# Side-chain edits in a minibinder against a *Prevotella bivia* transcriptional regulator

The surface covered by the binder on this *Prevotella bivia* transcriptional regulator comprised a helical face of mixed polar and nonpolar character, a loop presenting leucine and phenylalanine, and a leucine-rich C-terminal segment.

Target sequence: MLYDKEIIYVLLEAGSEGLSAKKISRHVHNSRNTLFNPISFNDVYREVKSYLRTNSRTELSIIKKIGKGLYCINNNVNDSRQLLFEFKDAITSESKSNGDELLLKLF

The starting design was a three-helix minibinder of 70 residues: MREALEALPGMSPSEQVRSLRRIMRAHRRFVERLNREGSLPGILREDKVAENQRTYDGLKALLRRAEAAQ

Here is the predicted structure of the unmutated complex.
Amino acid sequence: MLYDKEIIYVLLEAGSEGLSAKKISRHVHNSRNTLFNPISFNDVYREVKSYLRTNSRTELSIIKKIGKGLYCINNNVNDSRQLLFEFKDAITSESKSNGDELLLKLF
Amino acid sequence: MREALEALPGMSPSEQVRSLRRIMRAHRRFVERLNREGSLPGILREDKVAENQRTYDGLKALLRRAEAAQ
Repeated sequence: MLYDKEIIYVLLEAGSEGLSAKKISRHVHNSRNTLFNPISFNDVYREVKSYLRTNSRTELSIIKKIGKGLYCINNNVNDSRQLLFEFKDAITSESKSNGDELLLKLF
Repeated sequence: MREALEALPGMSPSEQVRSLRRIMRAHRRFVERLNREGSLPGILREDKVAENQRTYDGLKALLRRAEAAQ
């Protein structure tokens, strides 16, 4: 998934109060958007909504729909520490995914 | 802005200086807007700050090199 690690990370930081899809999308967009490789907020929002819908369908899903359009991590079935650890690992290994690092290396 | 970076190797040093100054002004405005409007949680915010600093440092190094070559 394009933004799955950022979405999970944003939700882990937000805790049990959760966030709306739009707020999650703003955080994801701010994280991935760059001057040299800009991305569309509307595209991020569409992808975030799709990810949240797909991953909050059951009691076994990693995301819980709290109500009033809010989502949080489903603590009943996931170890939040383990998810954060896996995320830090993924962030560490993704340095070339945005393209800015590659462009700077050309110069 | 990516196109502007990719065009730099084909420019003269004086053209590079002008283009890099324009790019650096755009980068400063981008960072200022992000800081003013941005909400990023903890580690994502720290990573973004570091990314923006690396970009600034790289652009400054390119500008210094182009200025020396004029």

All structures and outcomes described here were computed rather than measured, with each design assessed at its predicted interface. Each round made one edit to the parent, the best binder design up to that point, and was compared with it.

## Helix 1 and the loop before helix 3

In round 1, P9F appeared strongly detrimental to predicted binding. Binder Pro9, in helix 1, had made no consistent contact with the target, yet the phenylalanine variant could not be placed with confidence. The contacts did not explain this loss, and proline was retained.

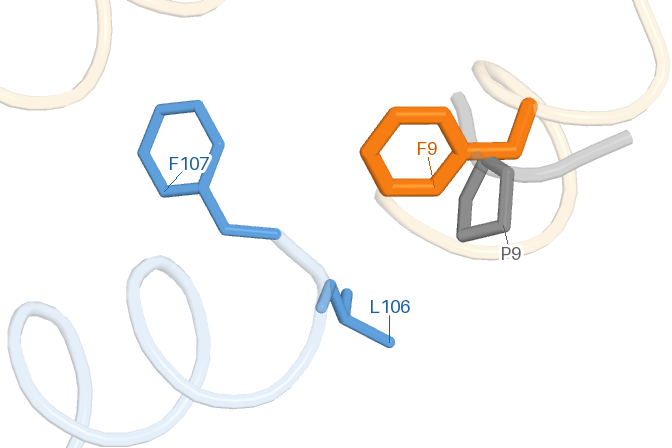
P9F near target Leu106 and Phe107, with the old side chain in gray, the new one in orange and target residues in blue. These views use one predicted model apiece and draw its polar contacts as dashes; some don't hold up in repeat predictions, and the text doesn't count them.

Round 2 introduced P41S, and predicted affinity improved. In the binder loop before helix 3, Pro41 had rested against target Val10, Glu13 and His27, whereas serine only grazed target Tyr9 and His27. Binder Leu44 gained contact with target Ser31, while binder Leu40 lost target His27. Removing the constraint of the proline ring may have let the loop settle differently. The edit was carried forward.

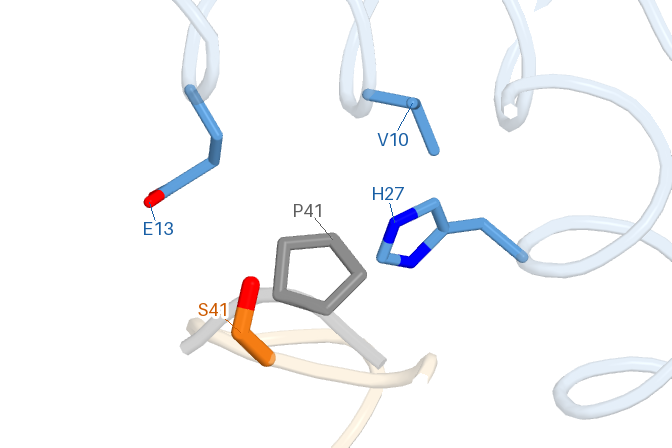
P41S with target Val10, Glu13 and His27.

For L5F, in round 3, modelled binding held steady. Leu5 of binder helix 1 had touched target Phe36, Leu102, Leu103 and Leu106, and phenylalanine kept all but Leu103, with small shifts elsewhere. This nonpolar patch seemed to accept either hydrophobic side chain. The parent was unchanged.

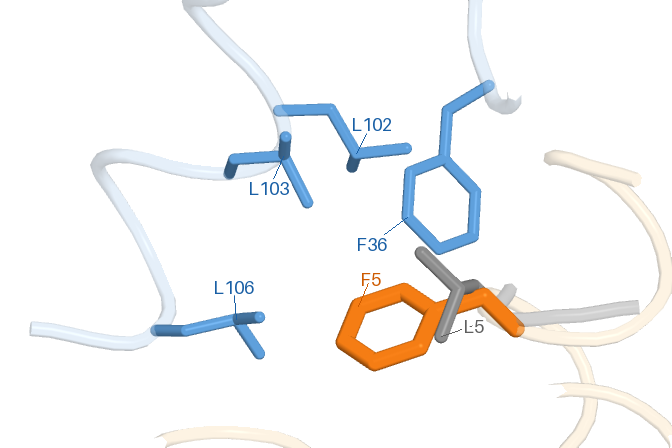
L5F among target Phe36, Leu102, Leu103 and Leu106.

## The target-facing side of helix 3

In round 4, E51H was predicted to be highly detrimental to binding. Glu51 of binder helix 3 had only brushed target Thr34, Ser95, Asn98 and Asp100, and histidine yielded no reliable complex. Such faint contacts did not account for the result. Glutamate stayed.

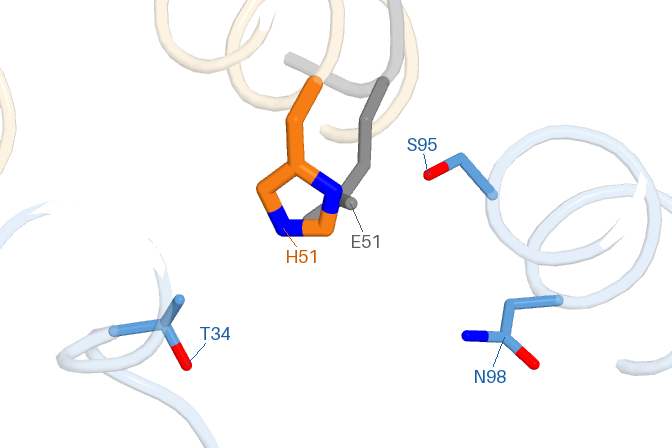
E51H near target Thr34, Ser95 and Asn98.

Computed affinity for L44M, in round 5, was essentially unaltered. Leu44, early in binder helix 3, had packed against target Tyr9, Ser31 and Ile91. Methionine gave up Ser31 and reached target Glu6 and Val10, suggesting that a flexible nonpolar chain could fill the site about equally well. The edit was not kept.

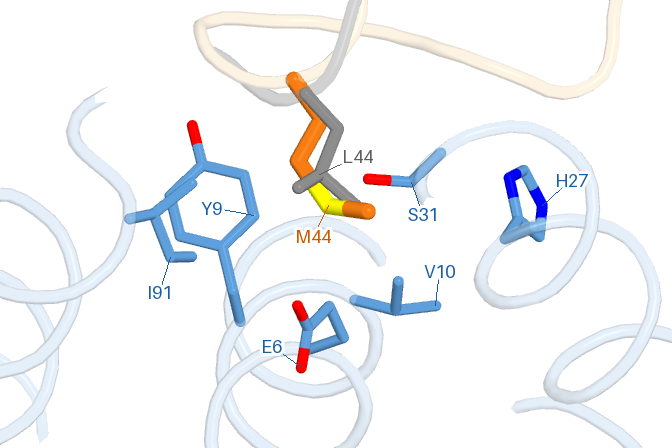
L44M with target Glu6, Tyr9, Val10, Ser31 and Ile91.

For D47R, in round 6, predicted binding was higher. Asp47 of binder helix 3 had contacted only target Ser95. Arginine kept that contact and added a salt bridge to target Glu6, a hydrogen bond to Ser31 and packing against Ile91. Binder Ser41 also gained a hydrogen bond to target Glu13, and binder Ile43 reached target Ile91. The longer reach and reversed charge apparently outweighed any repulsion from nearby target Arg32. This variant became the parent.

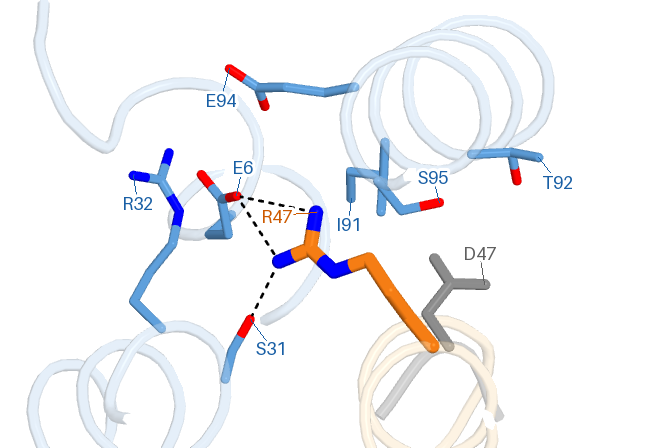
D47R among target Glu6, Ser31, Arg32, Ile91, Glu94 and Ser95.

In round 7, L44D appeared severely detrimental to modelled binding. Binder Leu44 had by then been lying against target Glu6, Tyr9, Ser31 and Ile91, and with aspartate no dependable binding mode emerged. Since methionine had been tolerated, the likely causes were lost nonpolar packing and a negative charge placed near target Glu6. Leucine was retained.

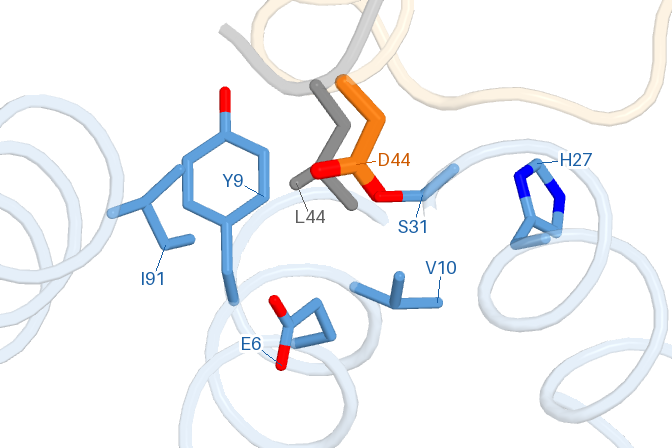
L44D laid onto the parent's pose, with target Glu6, Tyr9, Ser31 and Ile91.

## Helix 2 and the binder's N-terminus

Round 8 tested E37R, which left expected affinity about the same. Glu37 of binder helix 2 had formed a hydrogen bond with target Asn30. Arginine lost it and sat near the like charge of target Arg26. That both changes were tolerated suggested a peripheral site, where water could weaken polar interactions. The parent stood.

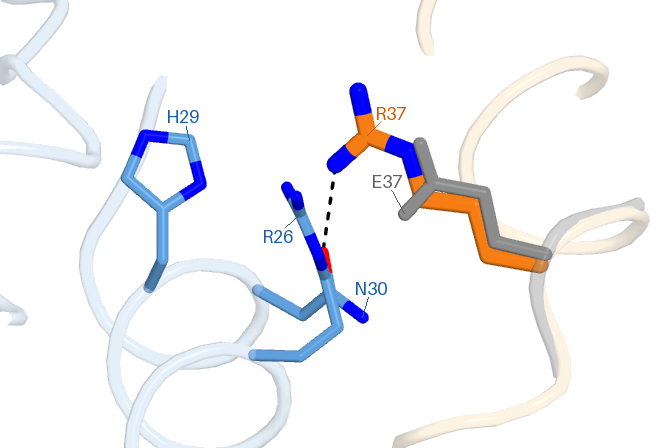
E37R beside target Arg26, His29 and Asn30.

For F30S, in round 9, computed binding was far lower. The ring of Phe30, in binder helix 2, had covered Thr34 and Leu35 of the target loop, and the serine variant could not be positioned reliably. A small polar side chain probably could not replace that broad nonpolar surface. The edit was discarded.

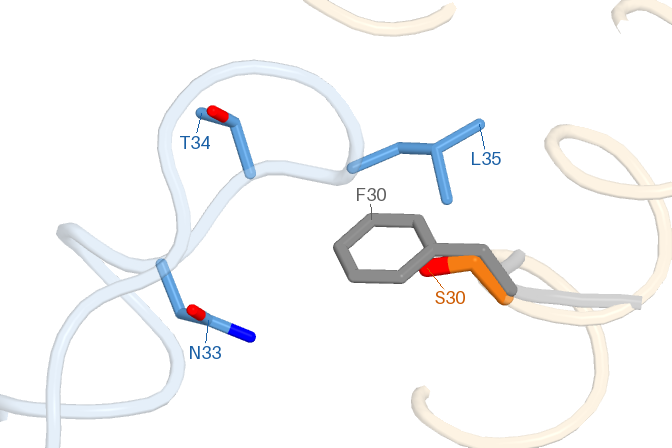
F30S overlaid on the parent's pose, with target Asn33, Thr34 and Leu35.

In round 10, M1Q appeared inconsequential for predicted binding. At the binder's N-terminus, glutamine lay against target Leu35 and Phe36 just as methionine had, and binder Ser39 gained a hydrogen bond to target Asn30. A chain of similar length seemed sufficient here, even with a polar tip. Methionine remained.

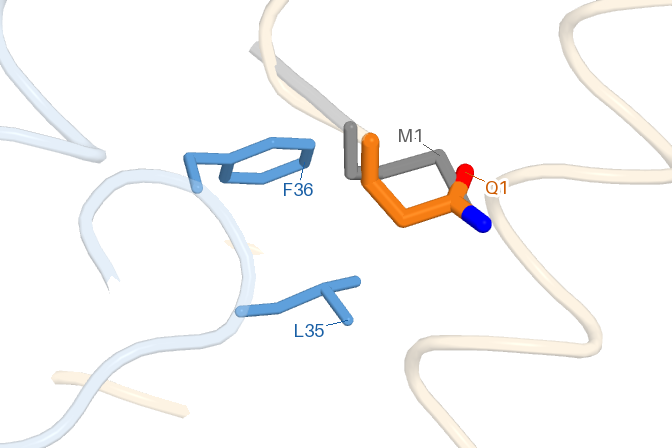
M1Q against target Leu35 and Phe36.

## Helix 3 and its preceding loop

With I43A, in round 11, modelled affinity improved. At the start of binder helix 3, alanine preserved isoleucine's backbone hydrogen bond to target Tyr9 and its packing against target Tyr9, Lys88 and Ile91. Binder Arg54 gained a hydrogen bond to the backbone of target Ser95, while binder Leu44 and Thr55 lost contact with target Glu6 and Leu103, respectively. The local contacts did not explain the gain, although less bulk may have let the helix shift. The edit was carried forward.

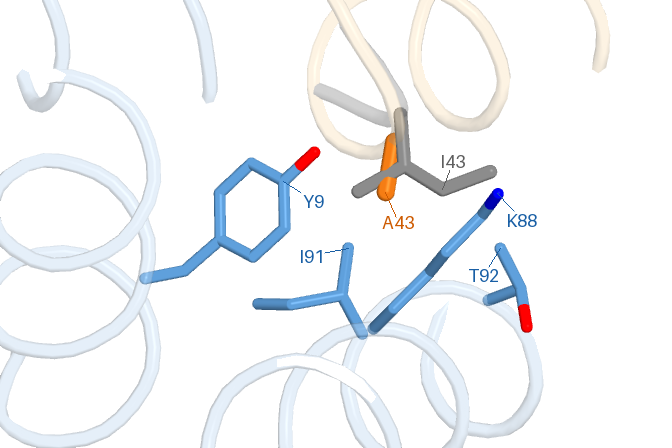
I43A with target Tyr9, Lys88, Ile91 and Thr92.

For T55M, in round 12, predicted binding was steady. Thr55 of binder helix 3 had touched target Phe36, and methionine extended the contact to target Gly99 and Leu103. Binder Leu62 gained target Leu106, but binder Leu5 lost target Leu103, so packing may have been largely redistributed. Threonine was kept.

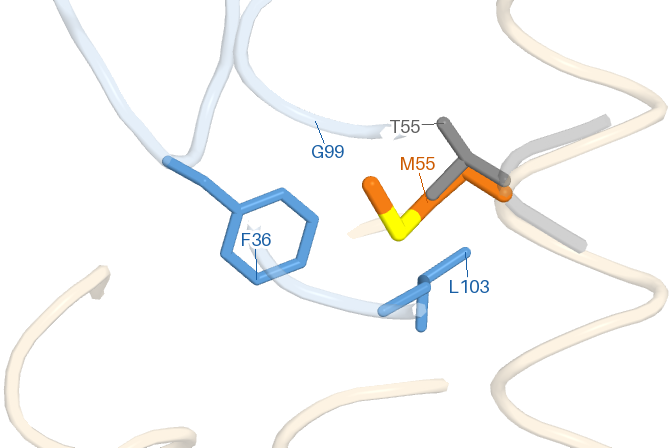
T55M near target Phe36, Gly99 and Leu103.

In round 13, K48A appeared very detrimental to computed binding. Lys48 of binder helix 3 had leaned on target Ser31 and formed hydrogen bonds to the backbone of target Ser31 and Asn33. Alanine has no side-chain donor, and the variant gave no confident complex. The lysine amine probably anchored the helix to backbone carbonyls at the start of the target loop, and the parent was retained.

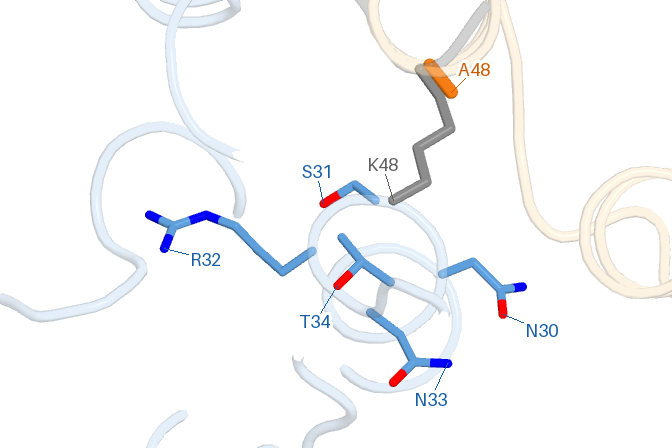
K48A laid onto the parent's pose, with target Asn30 through Thr34.

Predicted affinity for S39K, in round 14, was heavily compromised. Ser39 of the binder loop had made a backbone hydrogen bond with target His27, and the placement of the lysine variant was uncertain. A backbone bond does not itself require serine, so crowding or repulsion from target Arg26 offered only a tentative explanation. The edit was dropped.

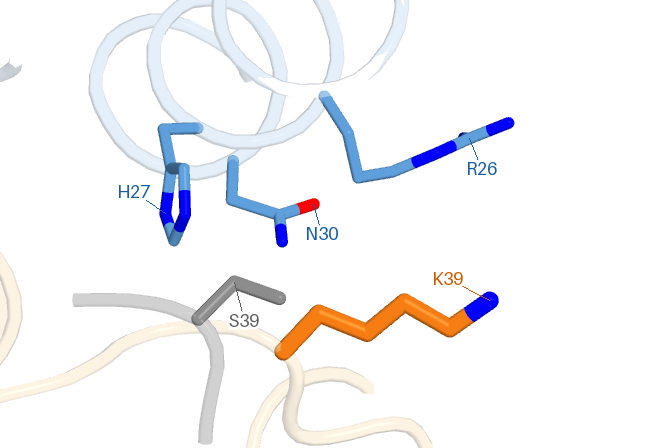
S39K beside target Arg26, His27 and Asn30.

## Helix 2 against the target loop

For I23L, in round 15, expected binding was little changed. Both isomers packed against target Phe36 from binder helix 2, suggesting that the position of the branch mattered little. Elsewhere, binder Gly42 and Arg47 gained hydrogen bonds to target Glu13 and Ser31, respectively, while binder Arg54 lost its salt bridge to target Asp100. Isoleucine stayed.

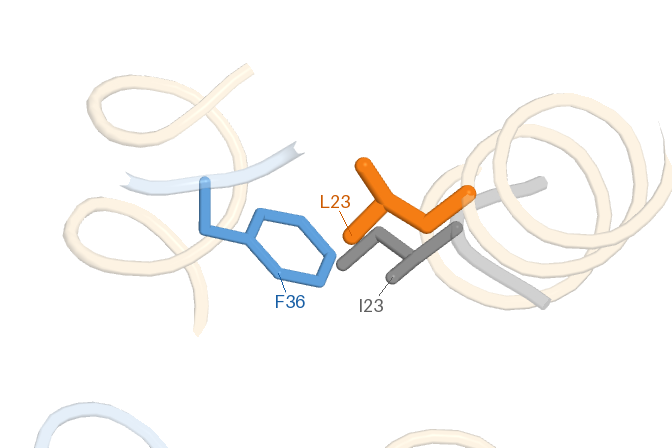
I23L against target Phe36.

In round 16, F30I was predicted to be strongly detrimental to binding. Binder Phe30 had rested on target Thr34 and Leu35, and isoleucine produced no trustworthy arrangement of the complex. Taken with F30S, this implied that hydrophobicity alone was insufficient and that the size or flat shape of the ring mattered. Phenylalanine was retained.

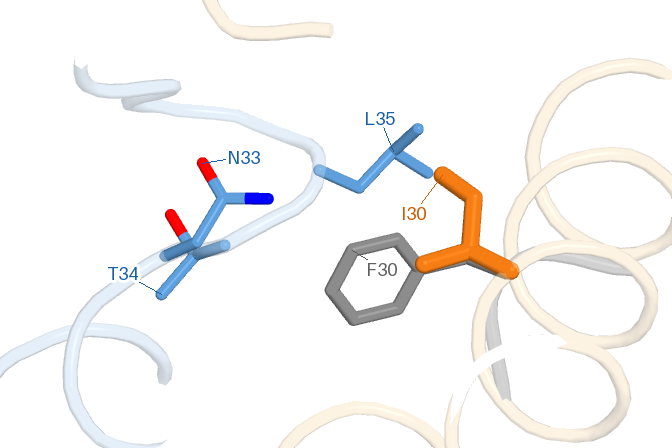
F30I overlaid on the parent's pose, with target Asn33, Thr34 and Leu35.

## The interface as a whole

The best design combined P41S, I43A and D47R. Its interface was predicted with confidence, and its computed binding was far better than that of the starting design.

Final sequence: MREALEALPGMSPSEQVRSLRRIMRAHRRFVERLNREGSLSGALRERKVAENQRTYDGLKALLRRAEAAQ

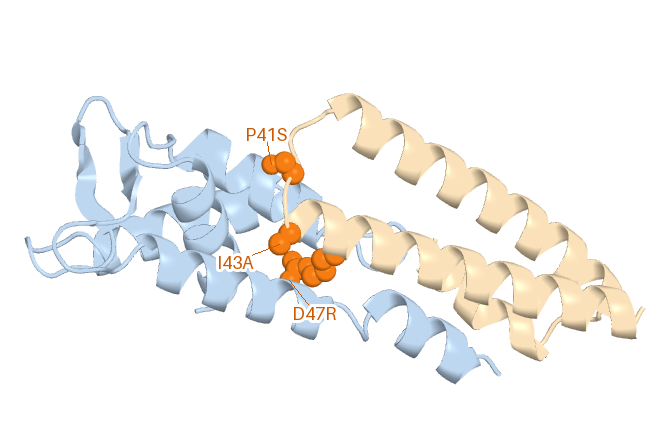
The final complex, with the target in pale blue, the binder in pale orange and the side chains that differ from the start as orange spheres.

The predictions favored a binder that covered the target's loop and C-terminal segment with nonpolar side chains. Against target Thr34 and Leu35, they preferred aromatic phenylalanine at binder position 30. Around target Phe36 they were more permissive, accepting alternative hydrophobic residues at binder positions 5 and 23, and either methionine or the polar residue tested at 1 and 55.

On the target's helical face, they favored leucine or methionine at binder position 44 against target Tyr9 and Ile91, arginine at binder position 47 within reach of target Glu6 and Glu94, and lysine at binder position 48 to bond with the target backbone. Small residues were preferred nearby, namely binder Ser39, Ser41 and Ala43. The predictions argued against an acidic residue at binder position 44, lysine at 39, and loss of the Phe30 ring or Lys48 amine. They also disfavored P9F and E51H, so sparse contact with the target was no assurance that a position could be changed freely.